Side chain changes in a minibinder against RimP

The target is the ribosome maturation factor RimP from a Marinimicrobia bacterium, possibly a single domain of it. Its binding site consists of a helix, an adjacent strand that offers backbone hydrogen bonds, and the loops around them.

Target sequence: MPAFLLSKMNKLTPIVKENLSPGMILMGIQEDYRGNYLRIIIDAEAPVTLEETTDLSLRLRNSKTFESFFPNGFRLEVTTPGLDKPLLYPFQYRKNRNRLLKVEFYEDDKLTTITGKILQADEEKIQLEYNSNVIDVSYDKIKSAQVKISFK

The starting minibinder, 91 residues long: MDEKIKEFTRLIDEYMKENSKGNPEIYEASPYTATLEQGKDGFTIIFIIKFITPLLTLKIVKKVLEKFPEFDVEELKQLEDGSIYLELRFR

Backbone model:
């Protein structure tokens, strides 16, 4: 597997964002060392389908602007975050309502870790049920959060 | 070509939605990856699809072979968690 360089500001970000379907959020673009193997990660509040990852791949392939970055061809991977990846945006918390969330967060500069059920999520905070209590956790206090999923 | 590929993705999405009715989290937990390799003389697209059960995998493979002769099964294996990994290549 080629090594990927993580970059928040990628030269391809504008053309990728331009080709996203409504509701799709660009999570990141990873390039290998040589810059011709690309991994694009997308997510959305609604479930991301195979059609959505494929549509983006085909639209970028058909884009003259995108193609101009790769005169010798490219390998393009479009995928979604795995469920084991930390949540980053409020919509991701909203789509996981009623699921268990393992959260590390700061409370008066002390790091606290709990596992609670997501009751609600708005643009600034989540509401968790933990040990029969309901607590609010602001996103800016969250160090990391990961969904715990049961397949039954 | 693009239309055949899109028709295939709709079929997969429909089958996954139908076969996850008892646990919709399975459908949401199954990441879909489209990998496109573009060269000077054409392209290939590869789909990586994870399934929860072998029965769903058999139904999908049968449907793909019947409806989309353009696809080859590149790899079919069981992962350590018991799910089925299916890799399809469109030529």
């Amino acid at each position: 597997m080629p090594a990927f360089l993580l970059s928040k500001m990628n030269k391809l970000t504008p053309i990728v964002k331009e080709n996203l379907s409504p509701g799709m959020i660009l999570m990141g673009i990873q390039e290998d060392y040589r810059g011709n193997y690309l991994r694009i990660i997308i997510d959305a509040e609604a479930p991301v389908t195979l059609e959505e990852t494929t549509d983006l791949s085909l639209r970028l392939r058909n884009s003259k602007t995108f193609e101009s970055f790769f005169p010798n061809g490219f390998r393009l991977e479009v995928t979604t975050p795995g469920l084991d990846k930390p949540l980053l945006y409020p919509f991701q918390y909203r789509k996981n309502r009623n699921r268990l969330l393992k959260v590390e967060f700061y409370e008066d500069d002390k790091l606290t870790t709990i596992t609670g059920k997501i009751l609600q999520a708005d643009e600034e905070k989540i509401q968790l049920e933990y040990n029969s209590n309901v607590i609010d956790v602001s996103y800016d206090k969250i160090k990391s959060a990961q969904v715990k999923i049961s397949f039954k | 070509m693009d239309e055949k590929i899109k028709e295939f993705t709709r079929l997969i999405d429909e089958y996954m939605k139908e076969n996850s009715k008892g646990n919709p989290e399975i459908y949401e937990a199954s990441p879909y990856t489209a990998t496109l390799e573009q060269g000077k003389d054409g392209f290939t697209i590869i789909f990586i699809i994870k399934f929860i059960t072998p029965l769903l995998t058999l139904k999908i493979v049968k449907k793909v072979l019947e409806k989309f002769p353009e696809f080859d099964v590149e790899e079919l294996k069981q992962l350590e968690d018991g799910s089925i990994y299916l890799e399809l290549r469109f030529r």

All structures and outcomes here are computed, and none has been confirmed by experiment. Each step makes one mutation in the binder and compares it with the baseline, the best design so far.

We begin with A to L at position 29, in the binder's second helix, where alanine rests against target L83 and F151. The calculation favors the mutation, and it enters the baseline. Leucine lies against target R99 and I149 instead, probably because its longer nonpolar side chain covers surface that a methyl group cannot reach.

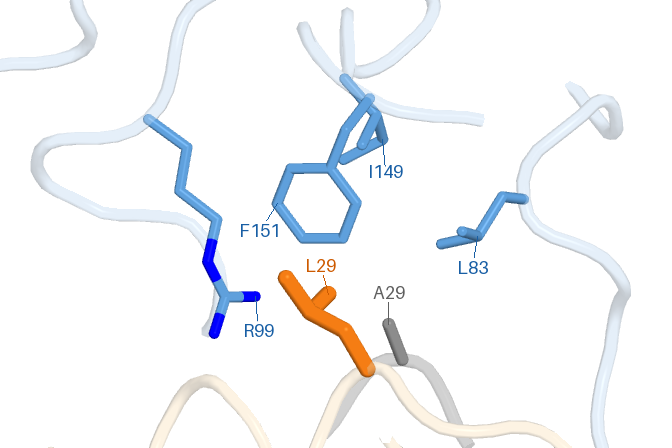
A to L at position 29, with the old side chain in gray, the new one in orange, and target L83, R99, I149 and F151 in blue. Here and below, any dashes link polar atoms that lie close in one sampled model; the description keeps to bonds found in a majority of the models.

Next comes P to S at position 31, in the binder's first strand, where proline makes no lasting contact with the target. This is a predicted gain and is carried forward. Serine only grazes target T80, so direct contact explains little. Replacing proline restores a backbone NH and some flexibility, which may help the strand settle beside the target.

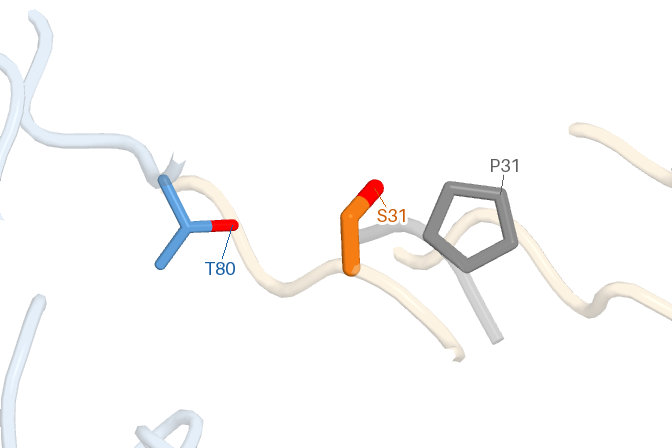
P to S at position 31, shown with target T80.

Further along that strand, the mutation is T to W at position 33. The threonine touches target E77 and T79 and forms a hydrogen bond with T79. Tryptophan is disfavored, so threonine stays. The large ring still meets T79 but gives up the hydrogen bond and the E77 contact, suggesting that a small hydroxyl side chain better suits this polar stretch.

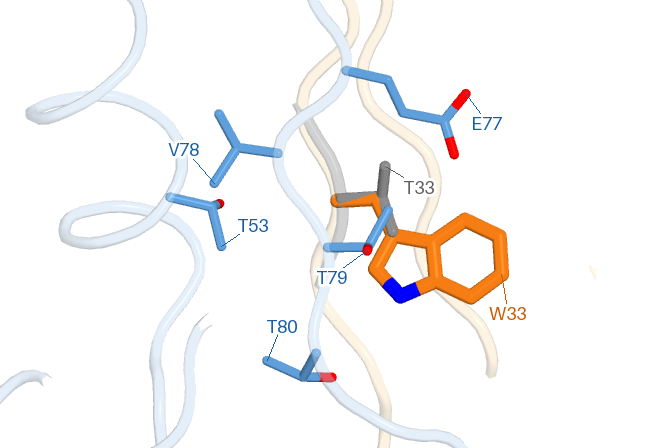
T to W at position 33, shown with target T53, E77, V78, T79 and T80.

In the binder's second strand, F to W at position 43 replaces a ring that leans on target L58 and R61. The prediction is about the same, and the baseline stands. Tryptophan keeps R61 and trades L58 for target F74, while nearby contacts shift in ways that seem to cancel out.

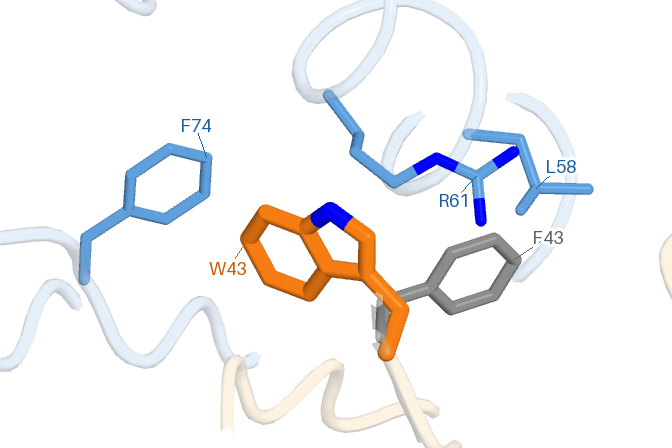
F to W at position 43, alongside target L58, R61 and F74.

The next step is F to V at position 8, in the binder's first helix, where phenylalanine just brushes target L50. The calculation has no clear preference, so F8 remains. Valine has no persistent target contact, which implies that the ring's light touch contributes little.

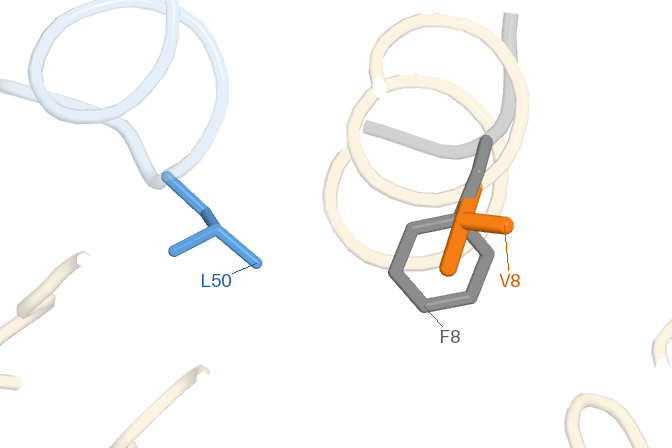
F to V at position 8, near target L50.

In the same helix, R to S at position 10 changes an arginine that forms a salt bridge with target E51. The outcome is neutral, and R10 is retained. Serine scarcely reaches E51. Surface salt bridges often add little because water solvates the separated charges well, and that may apply here.

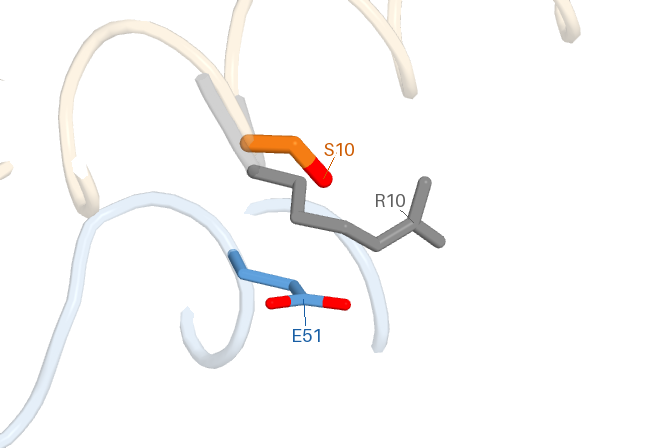
R to S at position 10, near target E51.

Back in the first strand comes L to F at position 36. Leucine sits against target S57, R61 and F74, with its backbone hydrogen-bonded to that of target L76. The result is a large predicted loss, and leucine stays. Phenylalanine keeps the backbone bond but meets L58 in place of F74, while binder Q38 loses its hydrogen bond to R61. The ring is probably too bulky for this space between the target's helix and strand.

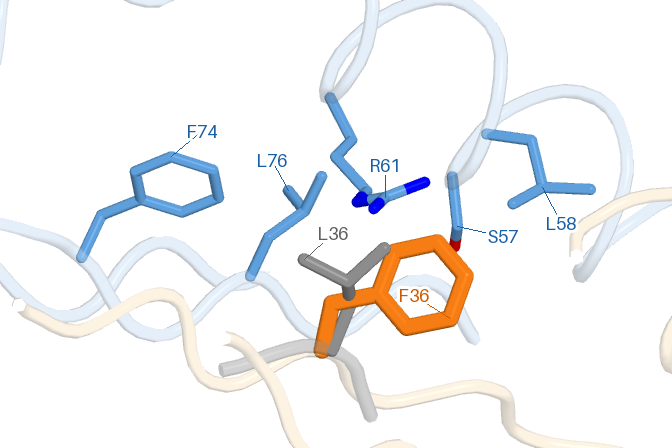
L to F at position 36, among target S57, L58, R61, F74 and L76.

Consider now Q to I at position 38. Glutamine forms a hydrogen bond with target R61, and both touches target F74 and pairs with its backbone. The calculation disfavors this mutation, and it is dropped. Isoleucine preserves the F74 interactions and lies against R61 without a hydrogen bond. Its shape, branched close to the backbone, may fit poorly here.

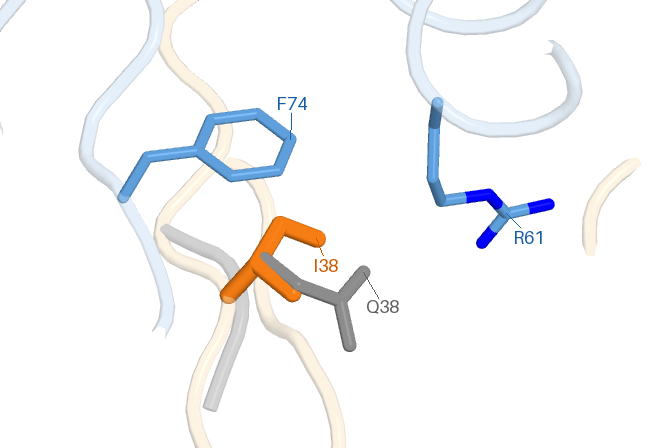
Q to I at position 38, shown with target R61 and F74.

Q to M at position 38 starts from the same glutamine, with its bonds to target R61 and F74. The prediction hardly moves, and Q38 remains. Methionine makes the same contacts as isoleucine and also lacks the R61 hydrogen bond, so losing that bond cannot alone explain the previous result. A flexible chain without an early branch, common to glutamine and methionine, is the likelier requirement.

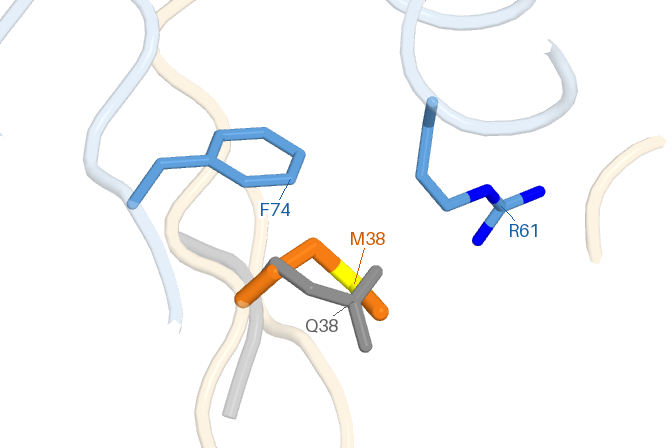
Q to M at position 38, shown with target R61 and F74.

With F to G at position 43, we return to the ring lying on target L58 and R61. The calculation is essentially indifferent, leaving the baseline as it is. Glycine makes no sustained target contact, though binder L36 now reaches L58 and may compensate. Since both tryptophan and glycine are tolerated, this side chain appears to matter little to the interface.

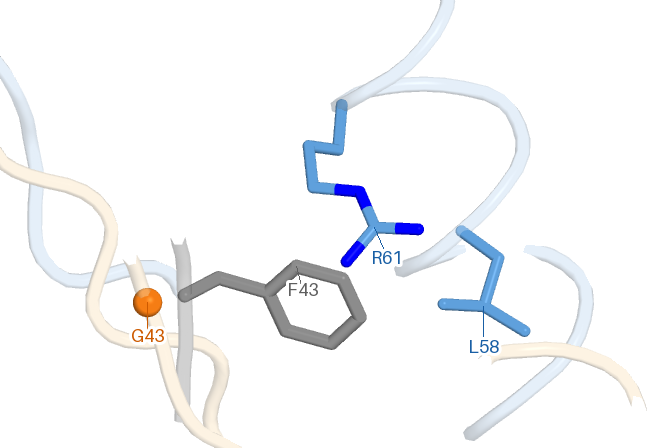
F to G at position 43, alongside target L58 and R61.

The following step is L to H at position 29. In the current baseline, this leucine touches target L83, R99 and I149. Histidine brings a predicted loss and is not kept. It holds on to L83 and R99, even adding a hydrogen bond to R99, but loses I149. As alanine also misses I149, nonpolar contact there seems worth more than the added polar bond.

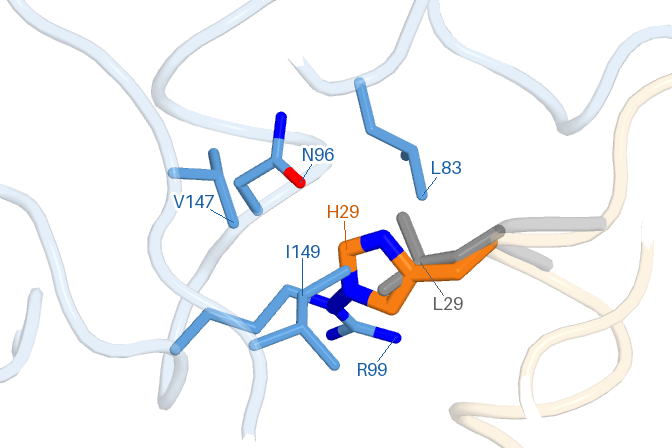
L to H at position 29, among target L83, N96, R99, V147 and I149.

In the second strand, F to P at position 47 replaces a ring that covers target L50 and T54. This is strongly disfavored, and F47 stays. Proline has no stable contact with the target and lacks the backbone NH used in strand pairing. Both lost packing and a distorted binder sheet are plausible causes, and this step cannot separate them.

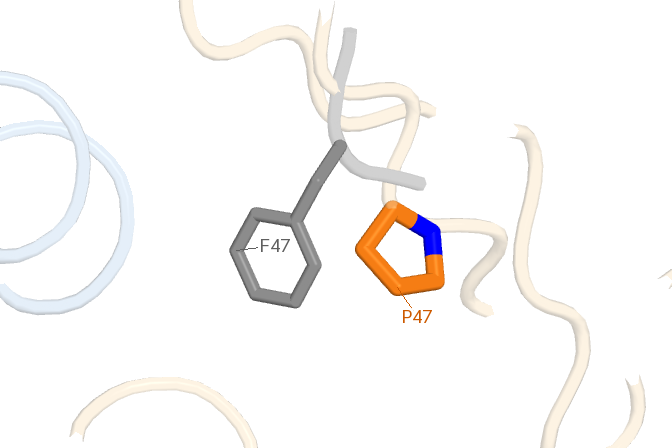
F to P at position 47, with the old binder laid onto the new pose and no target residue close enough to draw.

Next is A to V at position 34, where alanine touches target T53 and pairs with the backbone of target V78. Valine is favored and joins the baseline. It keeps those interactions and adds target T54, while binder Y32 gains backbone hydrogen bonds to target T79 and T80. Valine suits strands, and it likely fills a small gap beside the target helix, helping the pairing extend.

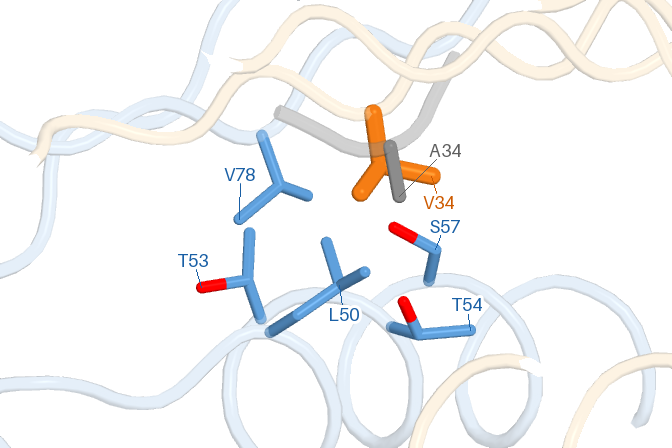
A to V at position 34, among target L50, T53, T54, S57 and V78.

On this baseline comes L to I at position 36, where leucine now touches target R61 and F74 and still pairs with target L76. The outcome is about even, so L36 remains. Isoleucine keeps the pairing and meets target S57, L58 and R61. Phenylalanine has those same partners yet fares far worse, which points to size and shape as the difference.

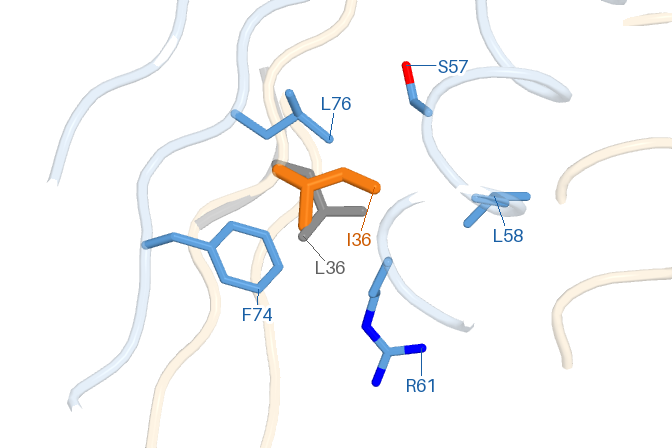
L to I at position 36, among target S57, L58, R61, F74 and L76.

V to Y at position 34 changes the valine that contacts target T53 and T54 and pairs with target V78. A predicted loss follows, and valine is retained. Tyrosine preserves the backbone bond and the T54 contact but shifts from T53 to target S57. The space apparently accepts a little more than alanine, but less than an aromatic ring.

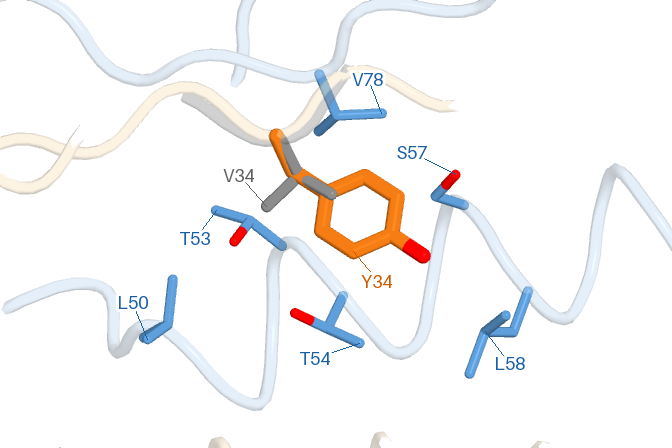
V to Y at position 34, among target L50, T53, T54, S57, L58 and V78.

Near the binder's N terminus, D to T at position 2 replaces an aspartate that has a salt bridge to target R61 and a hydrogen bond to target N62. The prediction is largely unchanged, and D2 stays. Threonine loses both and only skims target L58, so these polar links at the helix tip seem dispensable.

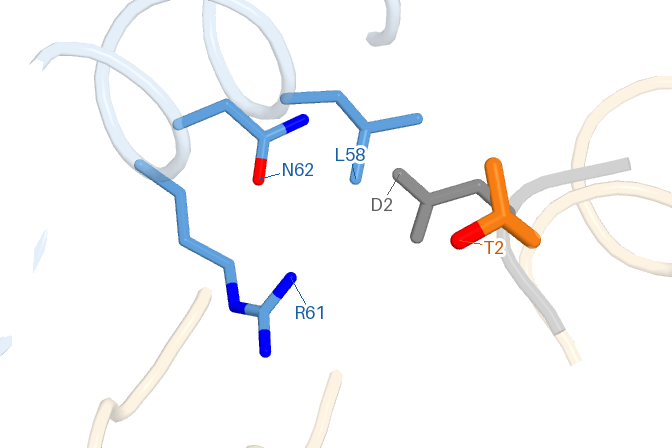
D to T at position 2, shown with target L58, R61 and N62.

In a binder loop, T to E at position 53 alters a threonine in faint contact with target F151. The calculation finds little difference, and the baseline holds. Glutamate finds no regular partner on the target, probably because this position lies at the edge of the interface.

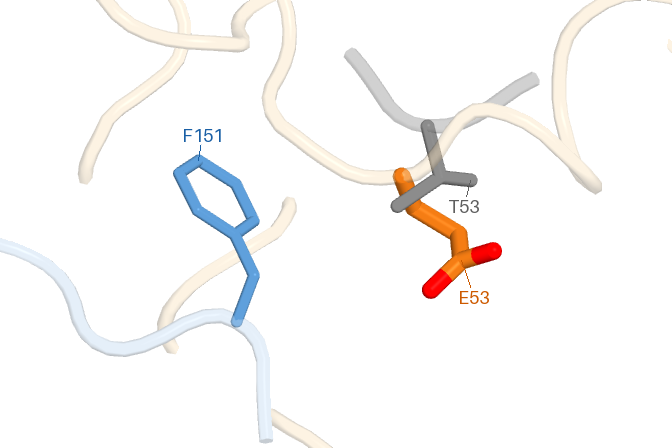
T to E at binder position 53, near target F151.

The best design of the series combines A to L at position 29, P to S at position 31 and A to V at position 34. It shows a large predicted gain over the start, and its interface is modelled with confidence.

Its sequence: MDEKIKEFTRLIDEYMKENSKGNPEIYELSSYTVTLEQGKDGFTIIFIIKFITPLLTLKIVKKVLEKFPEFDVEELKQLEDGSIYLELRFR

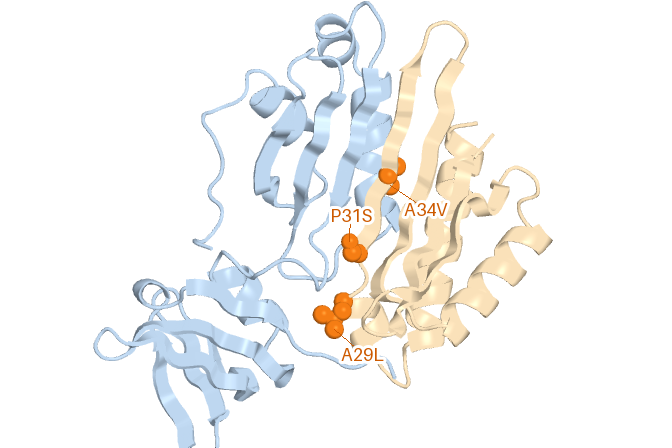
The whole final complex, with the target in pale blue, the binder in pale orange, and side chains that differ from the start as orange spheres.

For this target, the predictions favor a binder strand that pairs with the target's backbone, joining binder positions 32, 34, 36 and 38 to target T80, V78, L76 and F74. Along that strand they prefer serine to proline at 31, where the final model shows hydrogen bonds to T80. They also favor a small hydroxyl side chain at 33, valine at 34, leucine or isoleucine at 36, and a flexible chain such as glutamine or methionine at 38. On either side, they favor leucine at 29, reaching target I149, and phenylalanine at 47, over target L50 and T54.

Binder positions 2, 8, 10, 43 and 53 tolerate the single mutations tried, including those that remove a salt bridge. The choices to avoid, according to the predictions, are bulky aromatic rings at 33, 34 and 36, isoleucine at 38, histidine at 29 and proline at 31 or 47.